Edits to a minibinder against a DUF5655 domain-containing protein

The target was a DUF5655 domain-containing protein from Acidaminobacter, possibly a single domain of it.

Target sequence: MKGYRYRFNGHGFNLIKVISRIIGSNFEPVFFEDRVEFVNKDGAVFMTLFNDPDNIKLVFRVSVPKLEGVTEAHIETPDGHVNLWTYLGDKVEDAVFLSEIALANYNSHHETEA

Starting binder sequence: SNYSFKEVPEYLWELLKEGKRVLEERGYSEEVFEEFVDFVVAKGLKMEDIRKVIEEFLRLLRER

Predicted structure:
């Protein structure tokens, strides 16, 4: 698979910056062939980084600001509903910002629910 | 050569995690870690030995 070489010559290094913002948090990566899930000790996923050949693709499990490129999806399951916020775009600074906001929002919501 | 998607994020995670650990061990600030991230971006994806990449960056720091 050769997709990352040419992306790092132009667009693919956005992966590096997004990953760099998660280092040191309470989330660790789980690596799949098509995505990276960032998972805490309880098994909760706050963000997924997908392999997309043309874009930065991030899916958040918490609300994030509705910047250009952000869409909300509502997934119905037998057990209820899941809201997802997807960033699809090419602006590394927005992807980094959204990742940081999602991380902070997730931890705030779960720490204040005592 | 050819890389799977999985191999690239695994490499980058280990590179950045170890780089952060080494920089913190030597008393460098978060701003220096951000410089390291920019250094990795500038090098591009070559899947080099992470110790070599970190030592190259440390050499550049010592030269300024």
């Amino acid at each position: 698979m050769k997709g990352y070489r040419y992306r790092f010559n132009g667009h693919g290094f956005n992966l590096i910056k997004v990953i760099s913002r998660i280092i040191g948090s309470n989330f660790e990566p789980v690596f799949f062939e098509d995505r990276v899930e960032f998972v805490n000790k309880d098994g909760a996923v706050f963000m997924t980084l997908f392999n997309d050949p043309d874009n930065i693709k991030l899916v958040f499990r918490v609300s994030v600001p509705k910047l250009e490129g952000v869409t909300e999806a509502h997934i119905e399951t037998p057990d209820g509903h899941v809201n997802l916020w997807t960033y699809l775009g090419d602006k590394v600074e927005d992807a980094v910002f959204l990742s940081e906001i999602a991380l902070a929002n997730y931890n705030s919501h779960h720490e204040t629910e005592a | 050569s050819n890389y799977s998607f999985k191999e690239v994020p695994e490499y980058l995670w280990e590179l950045l995690k170890e780089g952060k650990r080494v920089l913190e061990e030597r008393g460098y600030s978060e701003e220096v870690f951000e410089e390291f991230v920019d250094f990795v971006v500038a090098k591009g994806l070559k899947m080099e030995d992470i110790r070599k990449v970190i030592e190259e960056f440390l050499r550049l720091l010592r030269e300024r």

All structures and effects described here came from computation, and none was measured by experiment.

The first variant carried Asp38Glu in the binder's second helix, where the aspartate formed a salt bridge with target Lys17. The modelled interface was essentially unchanged. Glutamate kept the bridge, suggesting that either length of acidic side chain could reach the flexible lysine.

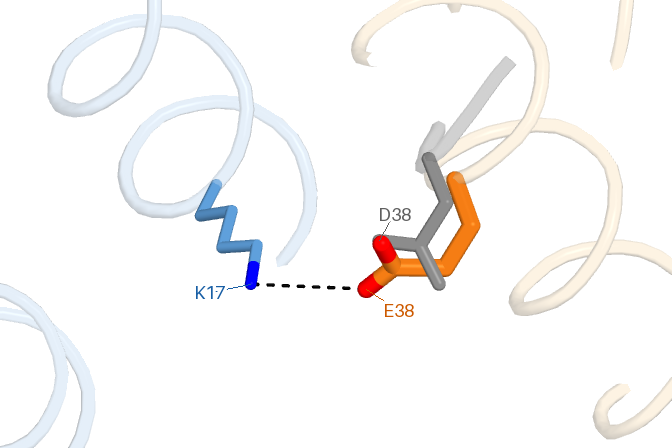
Asp38Glu beside target Lys17, with the old side chain in gray, the new one in orange and target residues in blue. These views use one predicted model apiece and draw its polar contacts as dashes; a bond that most other predictions lack is treated as absent in the text.

Tyr3Trp enlarged a residue in the binder's N-terminal loop that only grazed target Met1, Lys2 and Tyr4. The calculation had no clear preference. Tryptophan packed against target Tyr4, but binder Val8 lost its contact with target Phe8, which may have offset the gain.

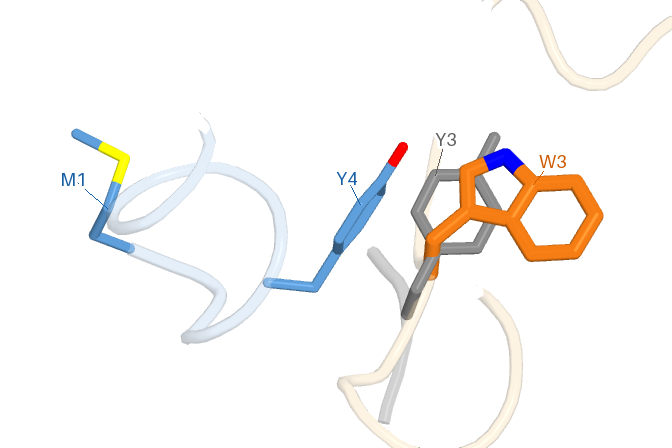
Tyr3Trp with target Met1 and Tyr4.

Leu16Phe altered a leucine in the binder's first helix that lay against target Ile16, Ile19, Ser20 and Ile23. This variant was predicted to bind more weakly. Phenylalanine retained the other contacts but lost Ile19, so the flat ring probably fitted this largely aliphatic helix face less well than the branched leucine.

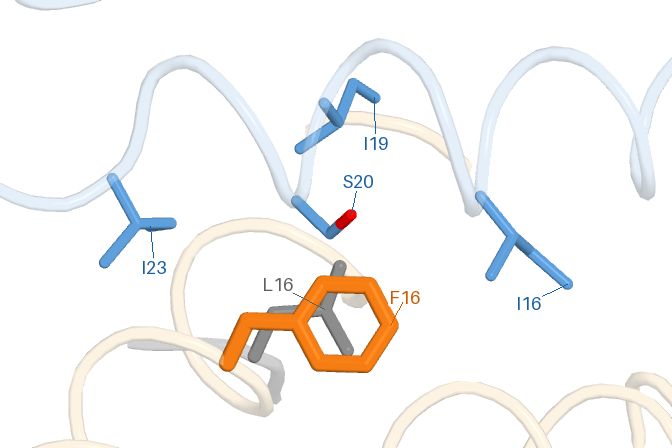
Leu16Phe with target Ile16, Ile19, Ser20 and Ile23.

Leu45Val shortened a binder loop residue that had no consistent contact with the target. Predicted binding stayed about the same. Valine touched target Phe8, but that contact brought no evident advantage.

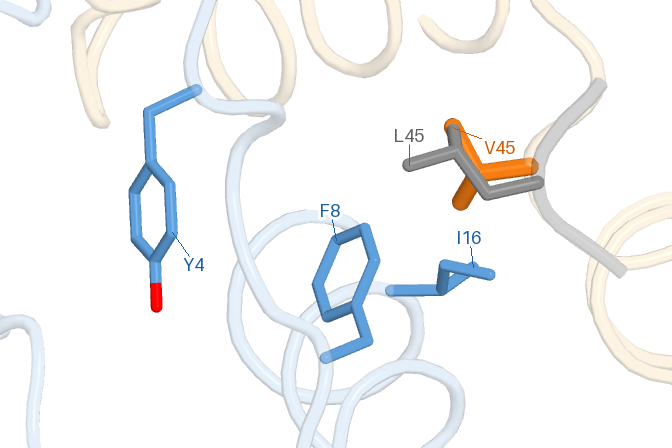
Leu45Val with target Tyr4, Phe8 and Ile16.

Asn2Glu placed a negative charge near the binder's N-terminus, where the asparagine rested on target Lys2. The modelled interface neither improved nor deteriorated. Glutamate lay against target Tyr4 instead of pairing with the lysine, and binder Pro9 gained a contact with target Phe8.

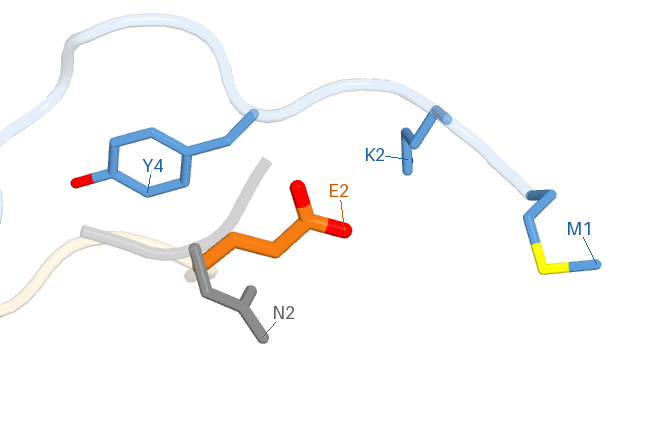
Asn2Glu with target Met1, Lys2 and Tyr4.

Phe5Glu replaced a ring in the binder's first helix that packed against target Glu33, Asp34, Arg35, Val36, Phe50 and Asn51. The calculation disfavored the edit. Glutamate only brushed target Met1, Lys2 and Tyr4, and binder Lys6 lost target Phe31 and Phe32, although binder Lys17 gained a salt bridge with target Glu28. A carboxylate was probably a poor substitute for a large nonpolar ring at a site bordered by acidic residues.

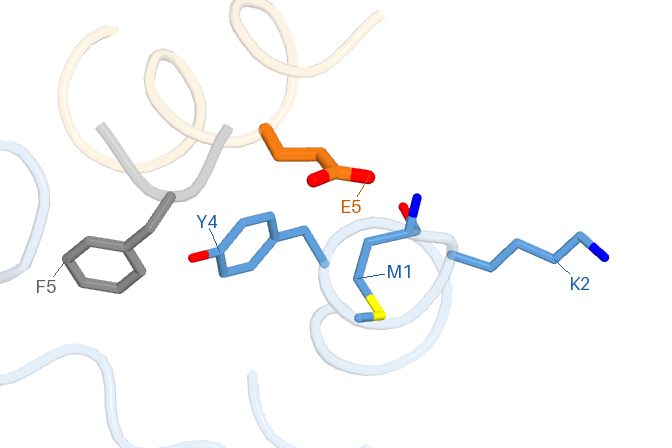
Phe5Glu with target Met1, Lys2 and Tyr4, the old binder superimposed on the new pose.

Glu34Asp shortened an acidic residue in the binder's second helix that made only glancing contact with target Arg21. The variant was on a par with the starting design. Aspartate formed a salt bridge with the arginine, but such pairs often add little when they compete with water.

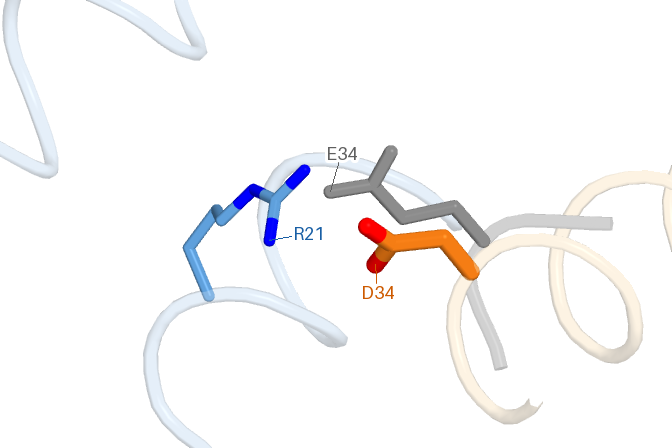
Glu34Asp with target Arg21.

Phe5Val put a small nonpolar residue in place of the binder ring that lay against target Glu33 through Val36, Phe50 and Asn51. The modelled interface deteriorated. Valine gave up those contacts and scarcely reached target Phe8, which binder Pro9 now touched. Nonpolar character alone was apparently insufficient at this position.

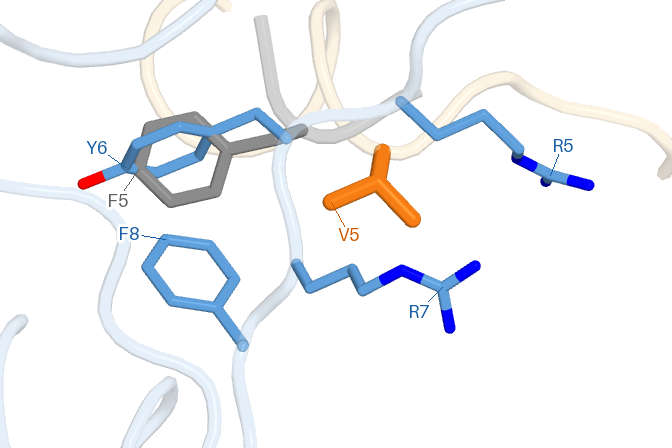
Phe5Val with target Arg5, Tyr6, Arg7 and Phe8, the old binder superimposed on the new pose.

Ser4Tyr introduced a ring just before the binder's first helix, where the serine made only marginal contact with target Glu33. The variant was predicted to bind more tightly and was carried forward as the best design so far. Tyrosine packed against target Arg7, and new backbone hydrogen bonds joined binder Tyr3 to target Phe8 and binder Phe5 to target Tyr6. Binder Phe5 also reached target Leu49. Aromatic rings pack well against arginine, and this pairing may have held the two N-terminal segments where their backbones could bond.

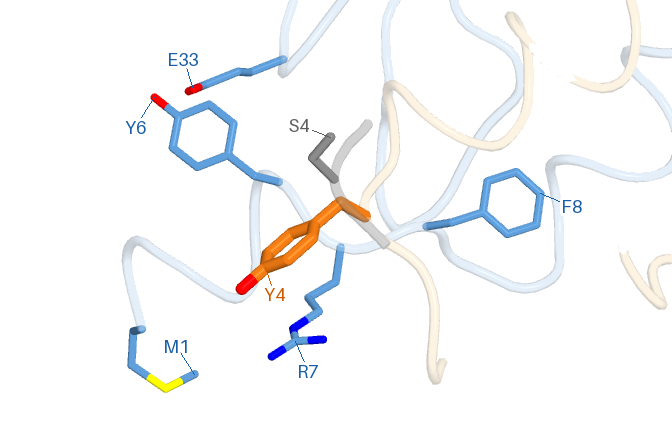
Ser4Tyr with target Met1, Tyr6, Arg7, Phe8 and Glu33.

On this new background, Val8Phe enlarged a residue in the binder's first helix that packed against target Phe8. The calculation strongly disfavored it. The new ring still touched that residue, but the backbone hydrogen bond from binder Tyr3 was lost, as were contacts of binder Glu34 with target Arg21 and binder Val41 with target Lys17. The added bulk probably crowded the target loop and disturbed the fit further away.

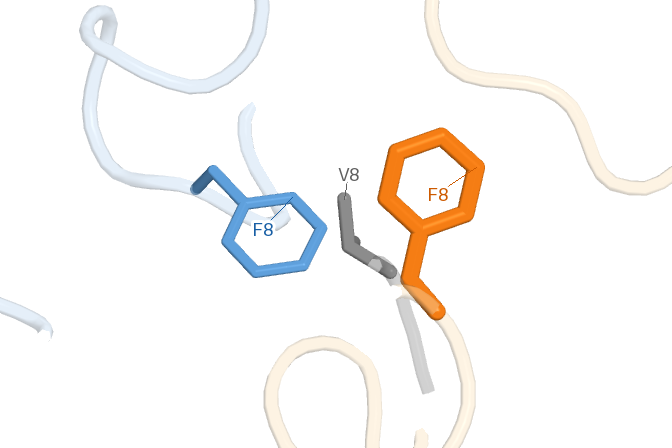
Val8Phe with target Phe8.

Phe5Leu exchanged a binder residue that now bonded to the backbone of target Tyr6 and packed against target Phe8, Asp34, Arg35, Val36, Leu49 and Asn51. Predicted binding was weaker than for the best design so far. The binder shifted, leucine barely met target Tyr6, Glu33 and Asn51, and both backbone hydrogen bonds disappeared despite some new packing nearby. Together with the glutamate and valine variants, this suggested that the site depended on the size and flat shape of the ring.

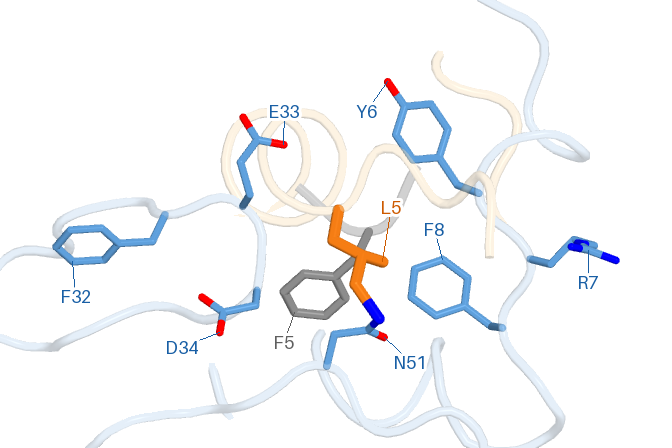
Phe5Leu with target Tyr6, Arg7, Phe8, Phe32, Glu33, Asp34 and Asn51.

Arg62Glu reversed a charge in the binder's third helix, at a position with no persistent target contact. It made no appreciable difference to the calculation. Glutamate also stayed clear of the target, which probably explained the tolerance. Elsewhere, binder Ser1 gained target Phe8 and binder Leu45 lost target Phe13.

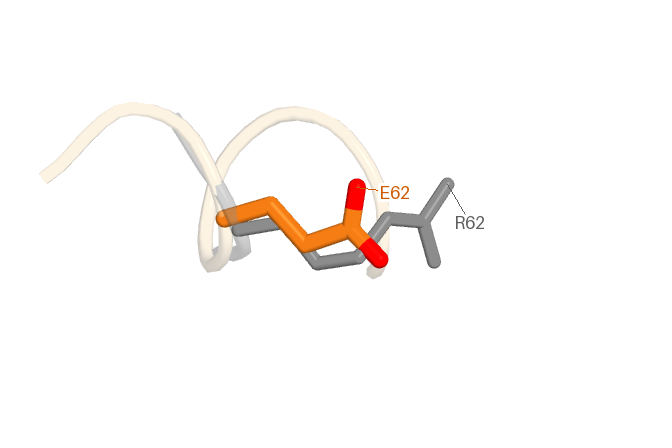
Arg62Glu, with no target residue near enough to be drawn.

Glu34Trp replaced a binder glutamate that, in the best design so far, formed a salt bridge with target Arg21. The modelled interface was about as good as before. Tryptophan packed against target Ser20 and Arg21, and binder Ser1 gained a hydrogen bond to target Arg7, while several contacts were lost, including that of binder Tyr4 with the same arginine. As with aspartate, the position appeared permissive.

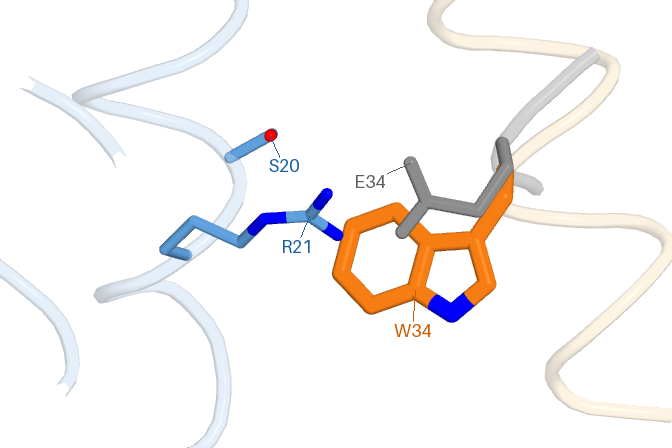
Glu34Trp with target Ser20 and Arg21.

Asn2Asp added a charge to a binder loop residue that now only skimmed target Arg7. Predicted binding was little changed. Aspartate formed a salt bridge with the arginine, and binder Tyr4 gained contact with target Lys2. Neither acid tried here helped, perhaps because the chain end was mobile and exposed.

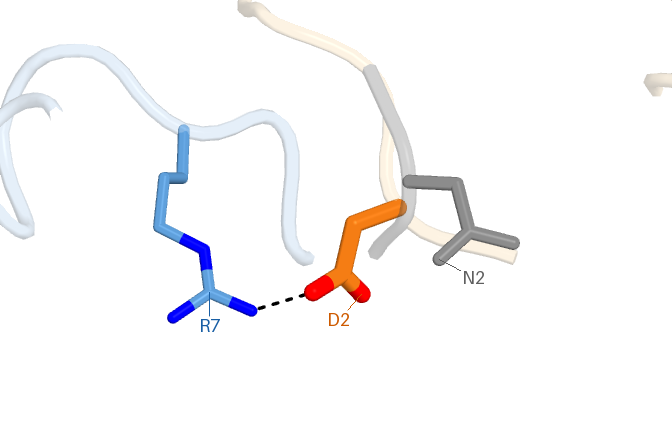
Asn2Asp with target Arg7.

Gly44Phe added a side chain in the loop after the binder's second helix, where glycine lightly touched target Phe13. The modelled interface deteriorated. The ring packed against target Ile16, but both N-terminal backbone hydrogen bonds were lost, along with the contact between binder Tyr4 and target Arg7. The ring may have displaced the target's N-terminal segment, or the binder loop may have needed the flexibility of glycine.

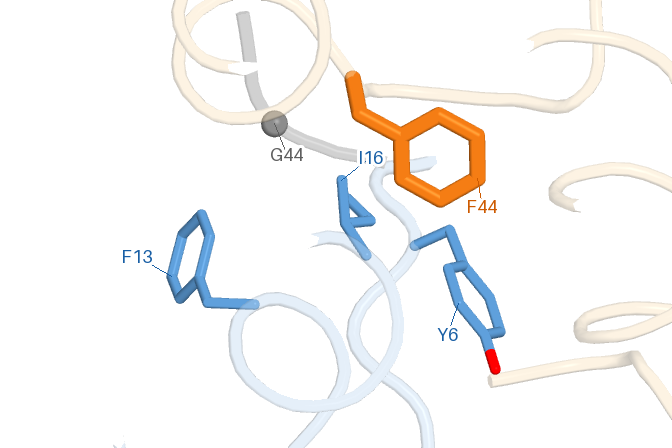
Gly44Phe with target Tyr6, Phe13 and Ile16.

Val37Leu lengthened a residue in the binder's second helix that lay against target Lys17 and Ser20. The edit was neither favored nor disfavored. Leucine contacted target Ile16 and Ser20, and binder Glu34 gained a salt bridge with target Lys17. However, binder Phe5 lost target Leu49 and binder Trp13 lost target Glu28 and Phe38, so gains and losses may have cancelled.

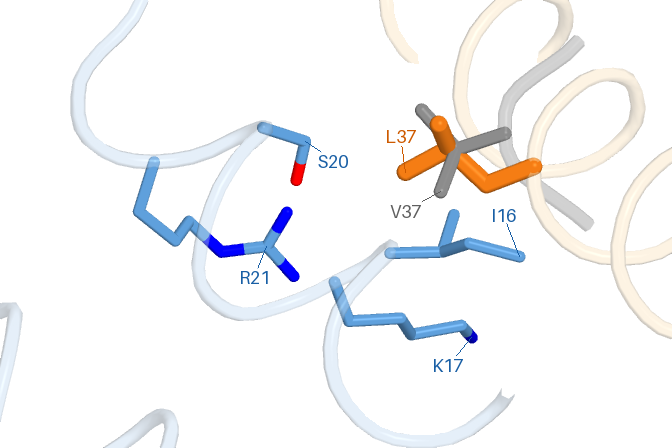
Val37Leu with target Ile16, Lys17, Ser20 and Arg21.

Lys6Arg exchanged basic residues in the binder's first helix, where lysine packed against target Phe31 and Phe32. The calculation rated the two about equally. Arginine kept both contacts, suggesting that either long side chain could lie along this surface, although binder Leu45 lost target Phe13.

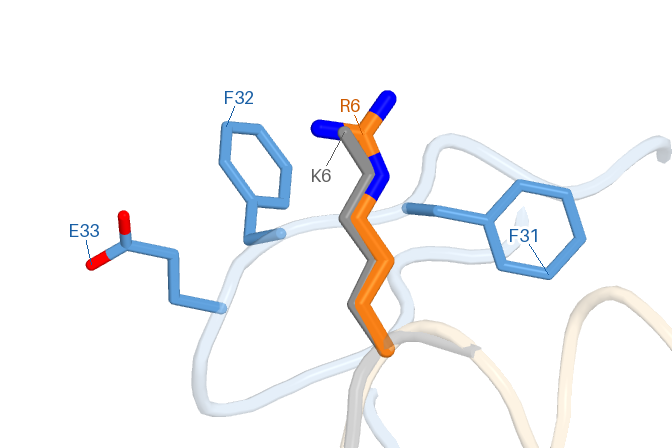
Lys6Arg with target Phe31, Phe32 and Glu33.

Pro9Met replaced a proline in the binder's first helix that packed against target Phe31 and Val36. The calculation favored this variant, and it became the best design so far. Methionine kept both contacts and extended to target Leu49. Its longer, flexible side chain probably filled the nonpolar site more completely, outweighing the loss of contacts from binder Leu12, Trp13 and Val41 to target Ile19, Glu28 and Lys17, respectively.

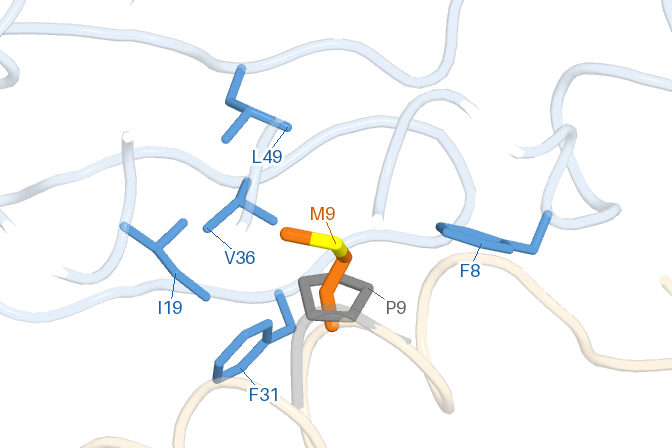
Pro9Met with target Phe8, Ile19, Phe31, Val36 and Leu49.

The best design overall was Ser4Tyr+Pro9Met. It was predicted to bind far more tightly than the starting design, and its interface was modelled with confidence.

Final binder sequence: SNYYFKEVMEYLWELLKEGKRVLEERGYSEEVFEEFVDFVVAKGLKMEDIRKVIEEFLRLLRER

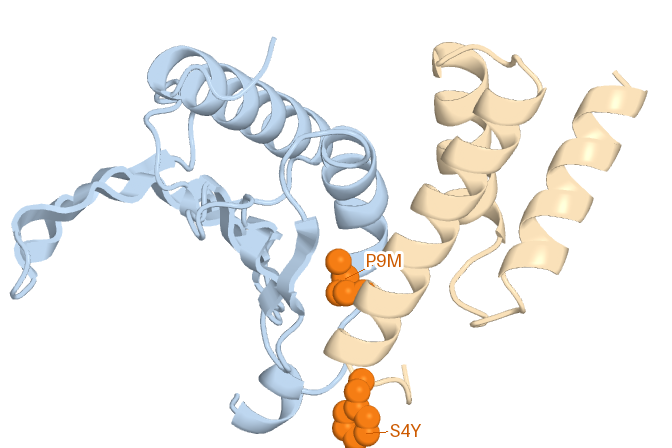
The whole final complex, with the target in pale blue, the binder in pale orange and the side chains changed by Ser4Tyr+Pro9Met as orange spheres.

Overall, the predictions favored a binder whose first helix covered the target's nonpolar surface with closely fitted side chains. They favored phenylalanine at binder position 5 near target Val36, Leu49 and Phe50, a compact residue at 8 against target Phe8, a long nonpolar residue at 9 reaching target Leu49, and leucine at 16 against the target helix. Binder Trp13, which was never varied, spanned target Ile22, Ile23, Pro29, Phe31 and Phe38. Tyrosine at binder position 4 was favored against target Arg7, accompanied by backbone hydrogen bonds to target Tyr6 and Phe8. The calculations argued against smaller or acidic replacements for binder Phe5 and against phenylalanine at binder positions 8, 16 and 44. The substitutions tried at binder positions 2, 3, 6, 34, 37, 38, 45 and 62 were tolerated, but even those that added salt bridges brought no clear predicted gain.